# Recognizing the strand edges and hydrophobic surface of a 2'-5' RNA ligase superfamily protein

An exposed β-strand edge poses a double chemical problem: its backbone needs hydrogen-bond partners, while the side chains around it need a complementary surface. The target, a 2'-5' RNA ligase superfamily protein from *Actinopolymorpha cephalotaxi*, offers such edges beside hydrophobic helix faces and charged loops. All structures and binding effects described here are computed, not measured.

Target sequence: MSALTAAIEGALSGVTVLAAPAEGEELFGPHKDIPVSVLAPTPGLLALHSRLLGVLTEAGACFEKAEYVGSGYRPHVTITPQRRLQRGEVVVVGSVSLVDLEPGEDTHQRGVLATIPLDRA

Starting minibinder, 72 residues: MEEEYFVFFYEEDGELKVKLVPESELEELLKKYPNAIVFYEEKDGAGPYFFFTLKDEDGKKRRFLLVFLFEN

Computed backbone of the complex, before any changes:
């Protein structure tokens, strides 16, 4: 696990915070029932996604939702009562977090393994 | 009917934390943590994140999430 964290940190070295404007709303999910704000697939977001995809692939990752990695990547923000972006509002990605989905026997427990801040511009 | 669950990122005592939250509790938790970052764990496949598994030294698969977090 520390080797994966170090690889992620290395891939993020020198990457500055990323900005992307909201482009509208869509319904995502297999039943088209998850309202989201879609973000512009800016060169920065695409490059970060591609770089991290490479790191995870080299680490031996098997992707649970493979259709949404690489060319299928669609950056977005889940709409909640507290967060509904208007078209043109800018979202700033400031960090990347690695999460253990099975940290113990409790299937509802999740754990943050690392949160790596992006550099300030 | 199965209840939907969310991955809920929040800050407590200056530390980033995460938990699995049922939909029925989401509104109350968002009032307490208005800057929380939330997404469906199982239903939303197209996101700013990777769901993946790795094998440990014993060959057991373990599930992970790598996610981009917003400042705003």
């Amino acid at each position: 696990m520390s080797a994966l964290t170090a690889a992620i940190e290395g891939a993020l070295s020198g990457v500055t915070v990323l900005a992307a404007p909201a482009e509208g709303e869509e319904l995502f999910g297999p039943h088209k029932d998850i309202p989201v704000s879609v973000l512009a697939p800016t060169p920065g977001l695409l490059a970060l996604h591609s770089r991290l995809l490479g790191v995870l692939t080299e680490a031996g990752a098997c992707f649970e939702k493979a259709e949404y990695v690489g060319s299928g990547y669609r950056p977005h923000v889940t709409i909640t009562p507290q967060r509904r972006l208007q078209r043109g509002e800018v979202v700033v990605v400031g960090s990347v977090s690695l999460v253990d989905l099975e940290p113990g026997e409790d299937t509802h427990q999740r754990g943050v393994l690392a949160t790596i801040p992006l550099d300030r511009a | 009917m199965e209840e939907e669950y969310f991955v809920f990122f929040y800050e407590e005592d200056g530390e980033l934390k995460v938990k699995l939250v049922p939909e029925s509790e989401l509104e109350e938790l968002l009032k307490k943590y208005p800057n929380a970052i939330v997404f469906y764990e199982e239903k939303d496949g197209a996101g700013p994140y990777f769901f993946f598994t790795l094998k440990d030294e014993d060959g057991k698969k373990r599930r992970f999430l790598l996610v981009f977090l917003f400042e705003n």

In the starting model, binder strand 4 pairs with target C62 and E64, and strand 5 runs along the target from V92 to L101. Each variant is compared with the template, the best design so far, initially the starting sequence. Replacements always refer to the binder.

## The central strands and their flanks

G45V adds a side chain to a binder loop, where glycine only grazes target K65 and Y68. Predicted binding is essentially unchanged. Valine rests on Y68, and binder D44 gains a hydrogen bond to target T78, but these additions apparently count for little.

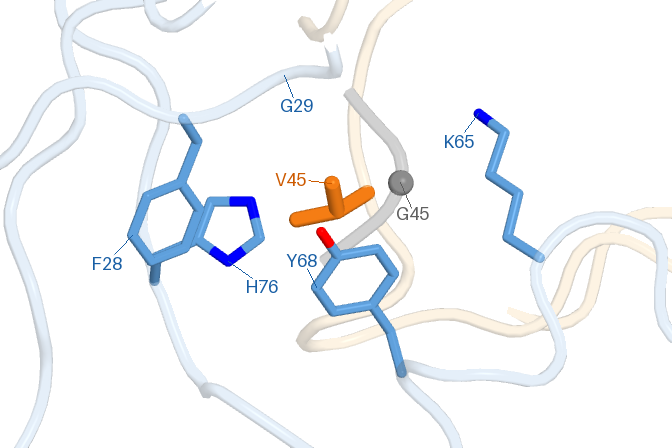
G45V beside target K65, Y68 and H76, with the old side chain gray, the new one orange and target residues blue. Each close-up shows one of several predicted models, with close polar atoms joined by dashes; the text counts only contacts that most of the models share.

K61A, L65F and V67A together alter strand 5. K61 brushes target E102, L65 lies on target V99 and L101, and V67 on target S97. The calculation has no clear preference between variant and template. F65 keeps the leucine's partners, while A61 loses contact and A67 retains only its backbone bond. Backbone pairing survives at both 65 and 67, which may explain the tolerance.

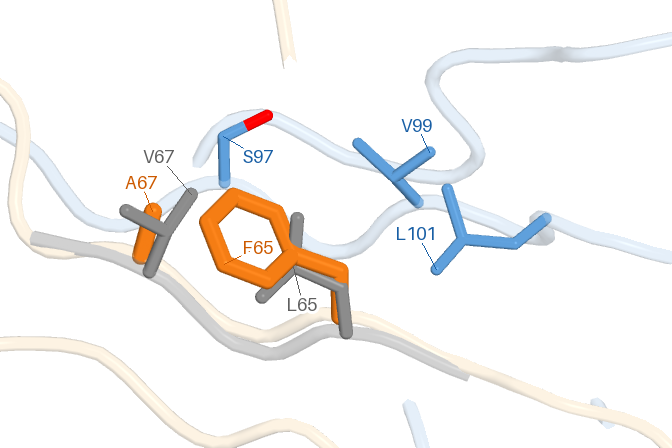
L65F and V67A opposite target S97, V99 and L101.

F9L shrinks a strand 1 side chain that rests on target V99. Computed binding stays about level. Leucine hardly reaches V99, but binder V18 now touches it, possibly compensating for the missing ring.

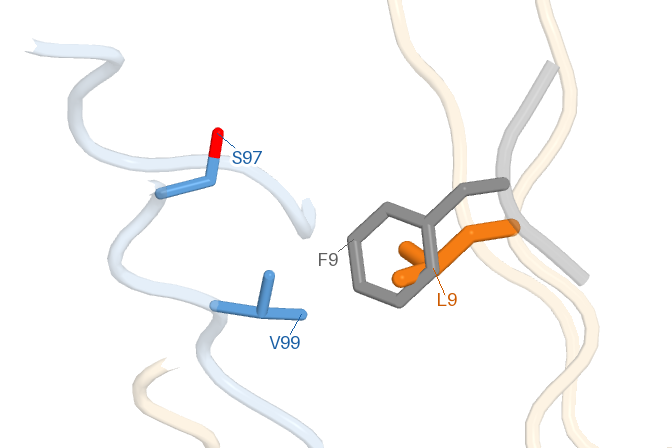
F9L near target S97 and V99.

E41M replaces a loop glutamate that forms a salt bridge with target R110. The modelled interaction is about as strong as before. Methionine settles on target L101 instead, so either the bridge contributes little or the nonpolar contact offsets its loss.

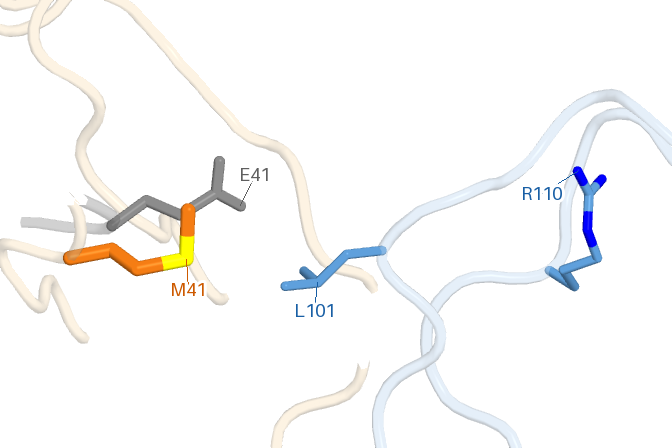
E41M with target L101 and R110.

R63I, L65V and L66F return to strand 5. R63 forms a salt bridge with target E64, L65 covers target V99 and L101, and L66 sits among target I8, L52, L56, V96 and L98. This variant underperforms in silico by a wide margin. Isoleucine gives up the bridge, while V65 and F66 keep their predecessors' partners. Lost charge pairing or crowding by the larger ring could be responsible, but the three replacements cannot be separated.

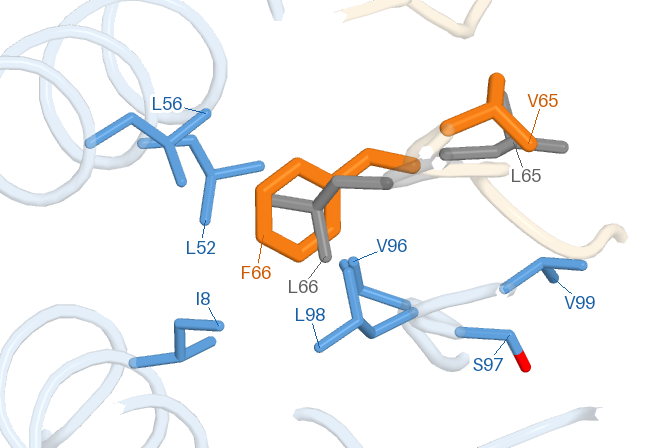
L66F and L65V with target I8, L52, L56, V96, L98 and V99.

## The rim around target H76 and T78

V38A trims a strand 3 residue engaged in a backbone hydrogen bond with target T78. Computed binding barely moves. Alanine only skims T78 and T80, and binder N72 loses several contacts, suggesting that these peripheral interactions carry little weight.

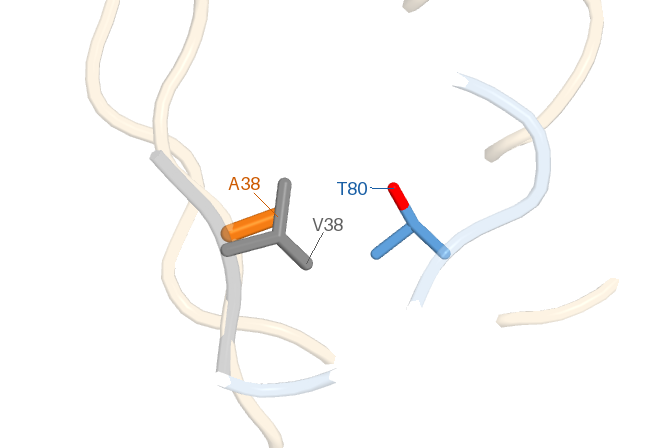
V38A near target T80.

Y49F removes the hydroxyl from a loop tyrosine that lightly touches target H76. The variant performs much like the template in silico. Phenylalanine makes no lasting target contact, and the hydroxyl seems dispensable in this setting.

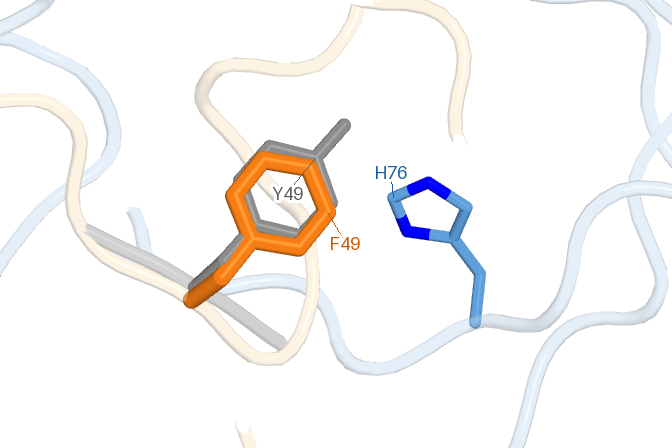
Y49F near target H76.

## The paired strands and their connecting loops

G45P, F51L and L69I span three binder segments. G45 grazes target K65 and Y68, F51 lies on target E64 and L101, and L69 touches target S97. Predicted binding is improved, and this variant becomes the template.

Proline nestles against target G29, P30, K65 and Y68. L51 lets go of L101, I69 adds contact with target S95, and both keep their backbone pairing. Proline may stiffen the loop, and β-branched isoleucine suits a strand, but no replacement can be credited alone.

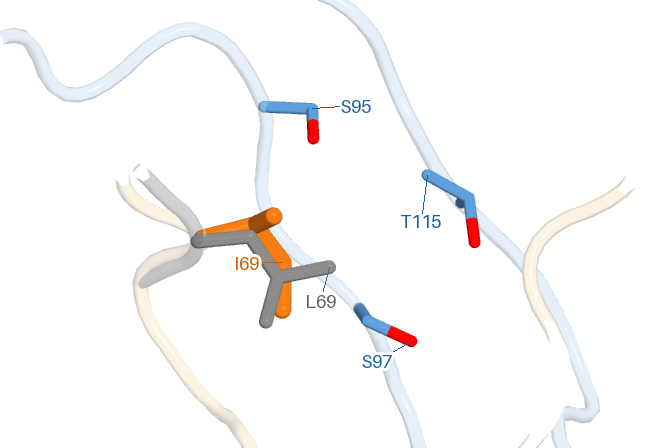
L69I with target S95, S97 and T115.

V38Q, F39N and F50Y each add polarity. V38 has its backbone bond to target T78, F39 brushes the same residue, and F50 is surrounded by target H49, L52, L53, L56, F63 and V69. The modelled interaction gets weaker. Y50 hydrogen-bonds to H49 but loses V69, while Q38 and N39 lose touch with T78. Burying a hydroxyl may cost more than its bonds repay, although the strand 3 replacements could equally be responsible.

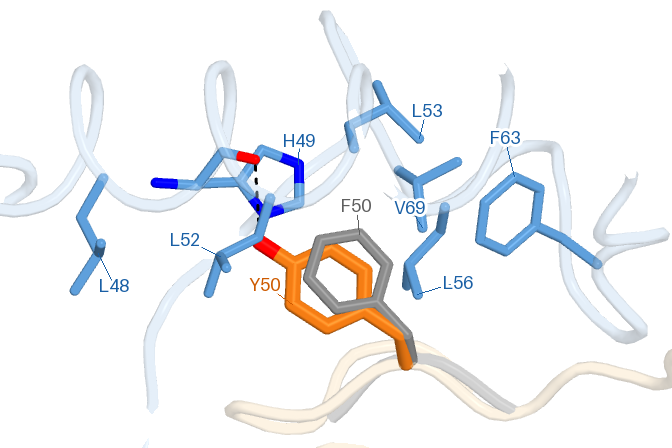
F50Y among target H49, L52, L53, L56, F63 and V69.

## The binder's periphery

D56T removes a charge from a strand 4 position with no persistent target contact. Predicted binding is effectively unchanged. Threonine also stays clear of the target, consistent with a position outside the interface.

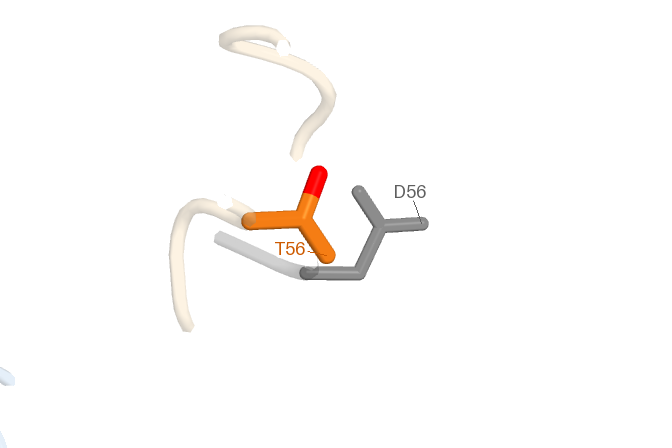
D56T, with no target residue close enough to be drawn.

L20A shortens a strand 2 side chain lying against target H108 and R110. The calculation rates the two designs about equally. Alanine still touches both residues, so the rest of the leucine probably adds little.

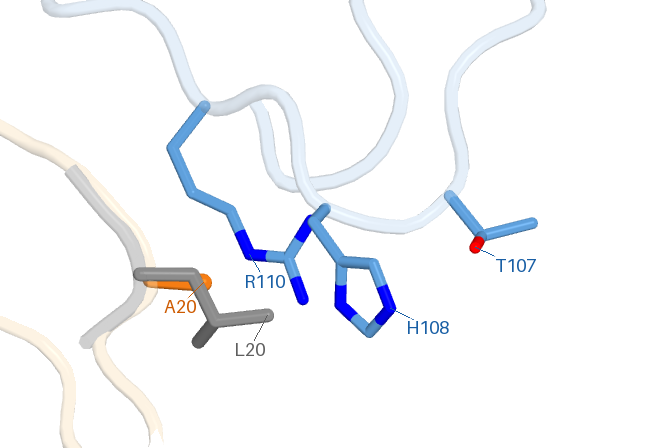
L20A beside target T107, H108 and R110.

A36Q lengthens a loop residue that does not engage the target. Computed binding holds steady. Glutamine finds no partner either, and its amide presumably remains in water.

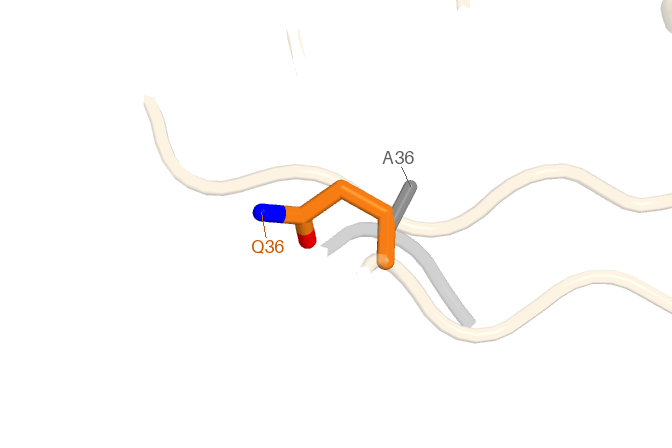
A36Q, with no target residue near enough to appear.

## The two ends of binder strand 5

F70Y adds a hydroxyl to a ring that contacts target L39, V77, V91 and V93. The variant outperforms the template in silico and takes its place. Tyrosine keeps V77 and V91, leaves L39 and V93, and now lies against target R83. An aromatic ring with a polar tip plausibly suits this boundary between valines and arginine, although no specific hydrogen bond is evident.

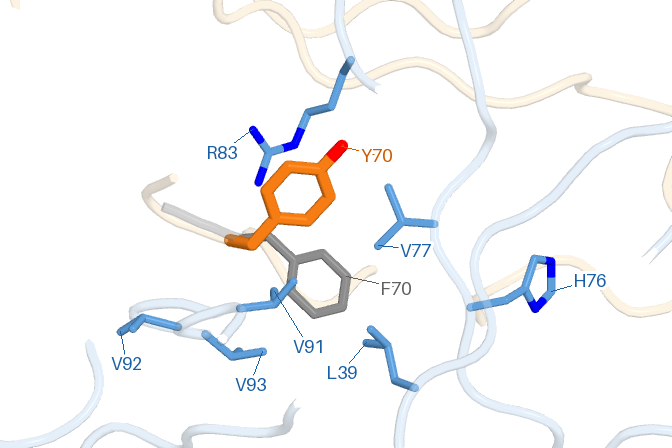
F70Y with target L39, V77, R83, V91 and V93.

Y70L puts an aliphatic side chain in place of the tyrosine spanning target V77, R83 and V91. Computed binding goes down. Leucine touches V77, V91 and V93 but misses R83, suggesting that contact with the valines alone cannot match what tyrosine provides.

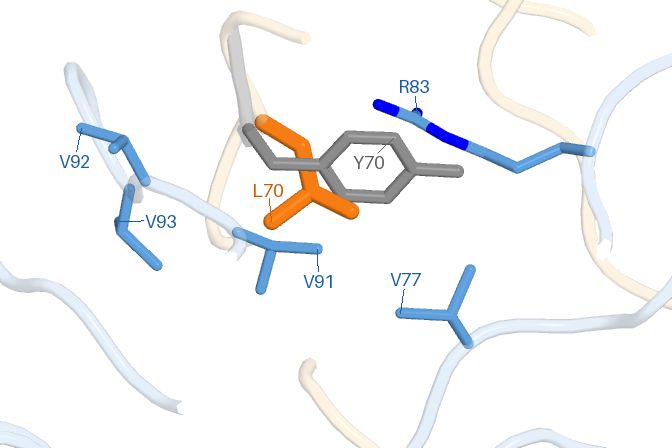
Y70L with target V77, R83, V91 and V93.

R63N, toward the strand's other end, replaces the arginine that pairs with target E64 and touches L101 and E102. It is disfavored by the calculation. Asparagine preserves the backbone bond and contact with L101, but it is too short and uncharged to form the salt bridge, and it also loses E102. A long cation probably suits this acidic patch, a reading consistent with the earlier variant containing R63I.

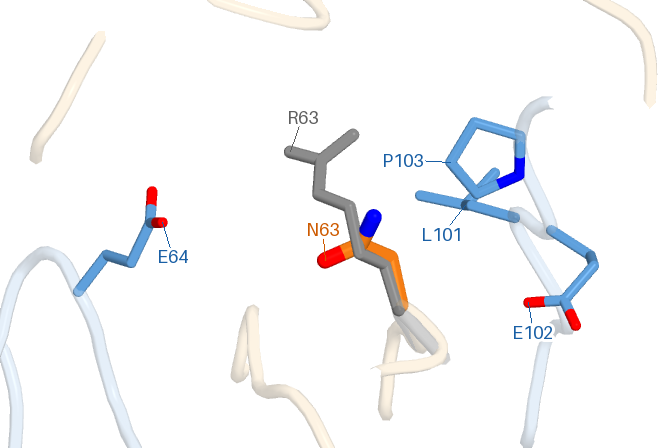
R63N with target E64, L101 and E102.

Y70K brings a positive charge to the position where tyrosine meets target V77, R83 and V91. Predicted binding is reduced. The lysine chain still lies on both valines, but its charge sits close to R83. Repulsion probably compounds the loss of the ring.

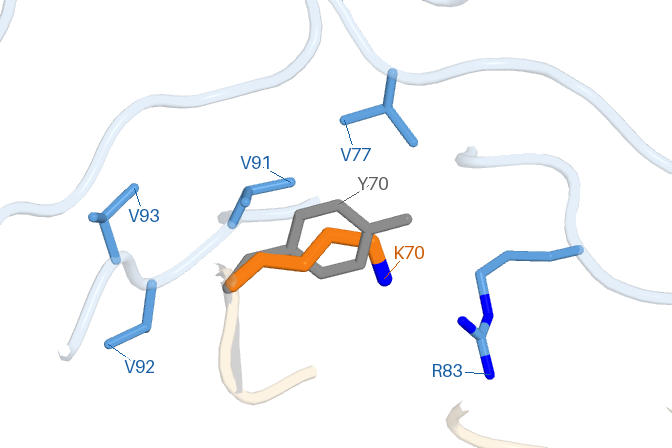
Y70K with target V77, R83 and V91.

## The binder's helix and strand 1

E27F places an aromatic ring on the binder's helix, where glutamate has no steady target partner. The modelled interaction is neither clearly stronger nor weaker. Phenylalanine reaches target P81, but this outlying contact seems to offer little.

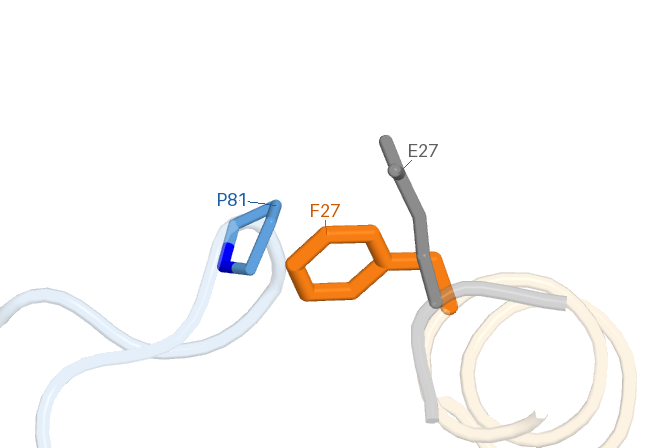
E27F beside target P81.

V7F enlarges a strand 1 valine that likewise has no steady target partner. Computed binding goes up, and the variant becomes the template. The ring rests on target L101, while binder V18 gains a backbone bond to target R110 and contact with V99, and binder K19 meets target Q109. The salt bridge from binder E41 disappears. Since M41 reaches L101 without benefit, the gain may depend on how the ring fills this space and seats the neighboring strand.

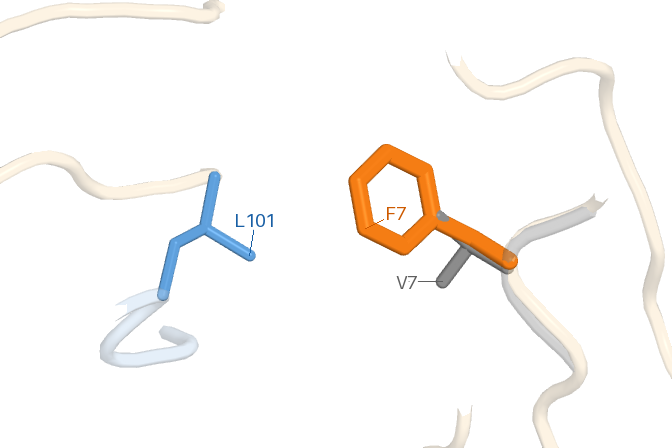
V7F beside target L101.

## What the target asks of a binder

The best design carries V7F, G45P, F51L, L69I and F70Y. It far outperforms the starting design in silico, and its interface is predicted with confidence.

Final sequence: MEEEYFFFFYEEDGELKVKLVPESELEELLKKYPNAIVFYEEKDPAGPYFLFTLKDEDGKKRRFLLVFIYEN

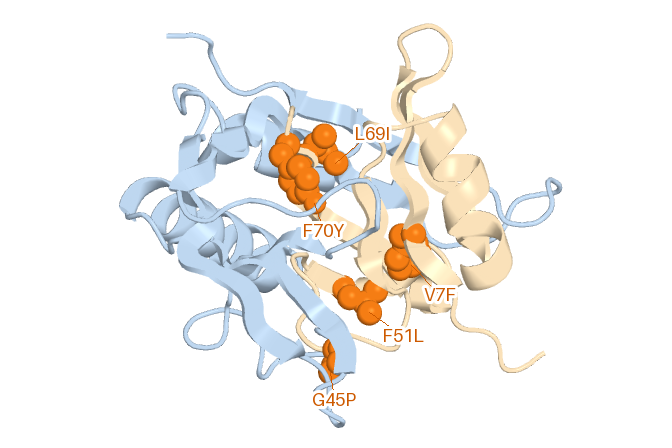
The final complex, with the target pale blue, the binder pale orange and side chains that differ from the start as orange spheres.

The predicted interface rests on backbone pairing by binder strands 4 and 5, together with the hydrophobic side chains F50, F52, F64, L66 and F68. These cover a target surface that includes L52, L56, V96 and L98. Their importance is inferred mainly from the structure, since none is replaced alone.

Around this core, the predictions favor tyrosine at binder position 70, between the target's valines and R83, and arginine at 63, opposite target E64. They also favor phenylalanine at 7, against target L101, and the combination of P45, L51 and I69.

The calculations argue against leucine or lysine at 70 and asparagine at 63. The combinations R63I/L65V/L66F and V38Q/F39N/F50Y are also disfavored, which suggests caution about extra bulk or polarity in the core. Binder positions 9, 20, 27, 36, 41, 49 and 56 tolerate the replacements tried, and an added contact at the rim does not by itself improve predicted binding.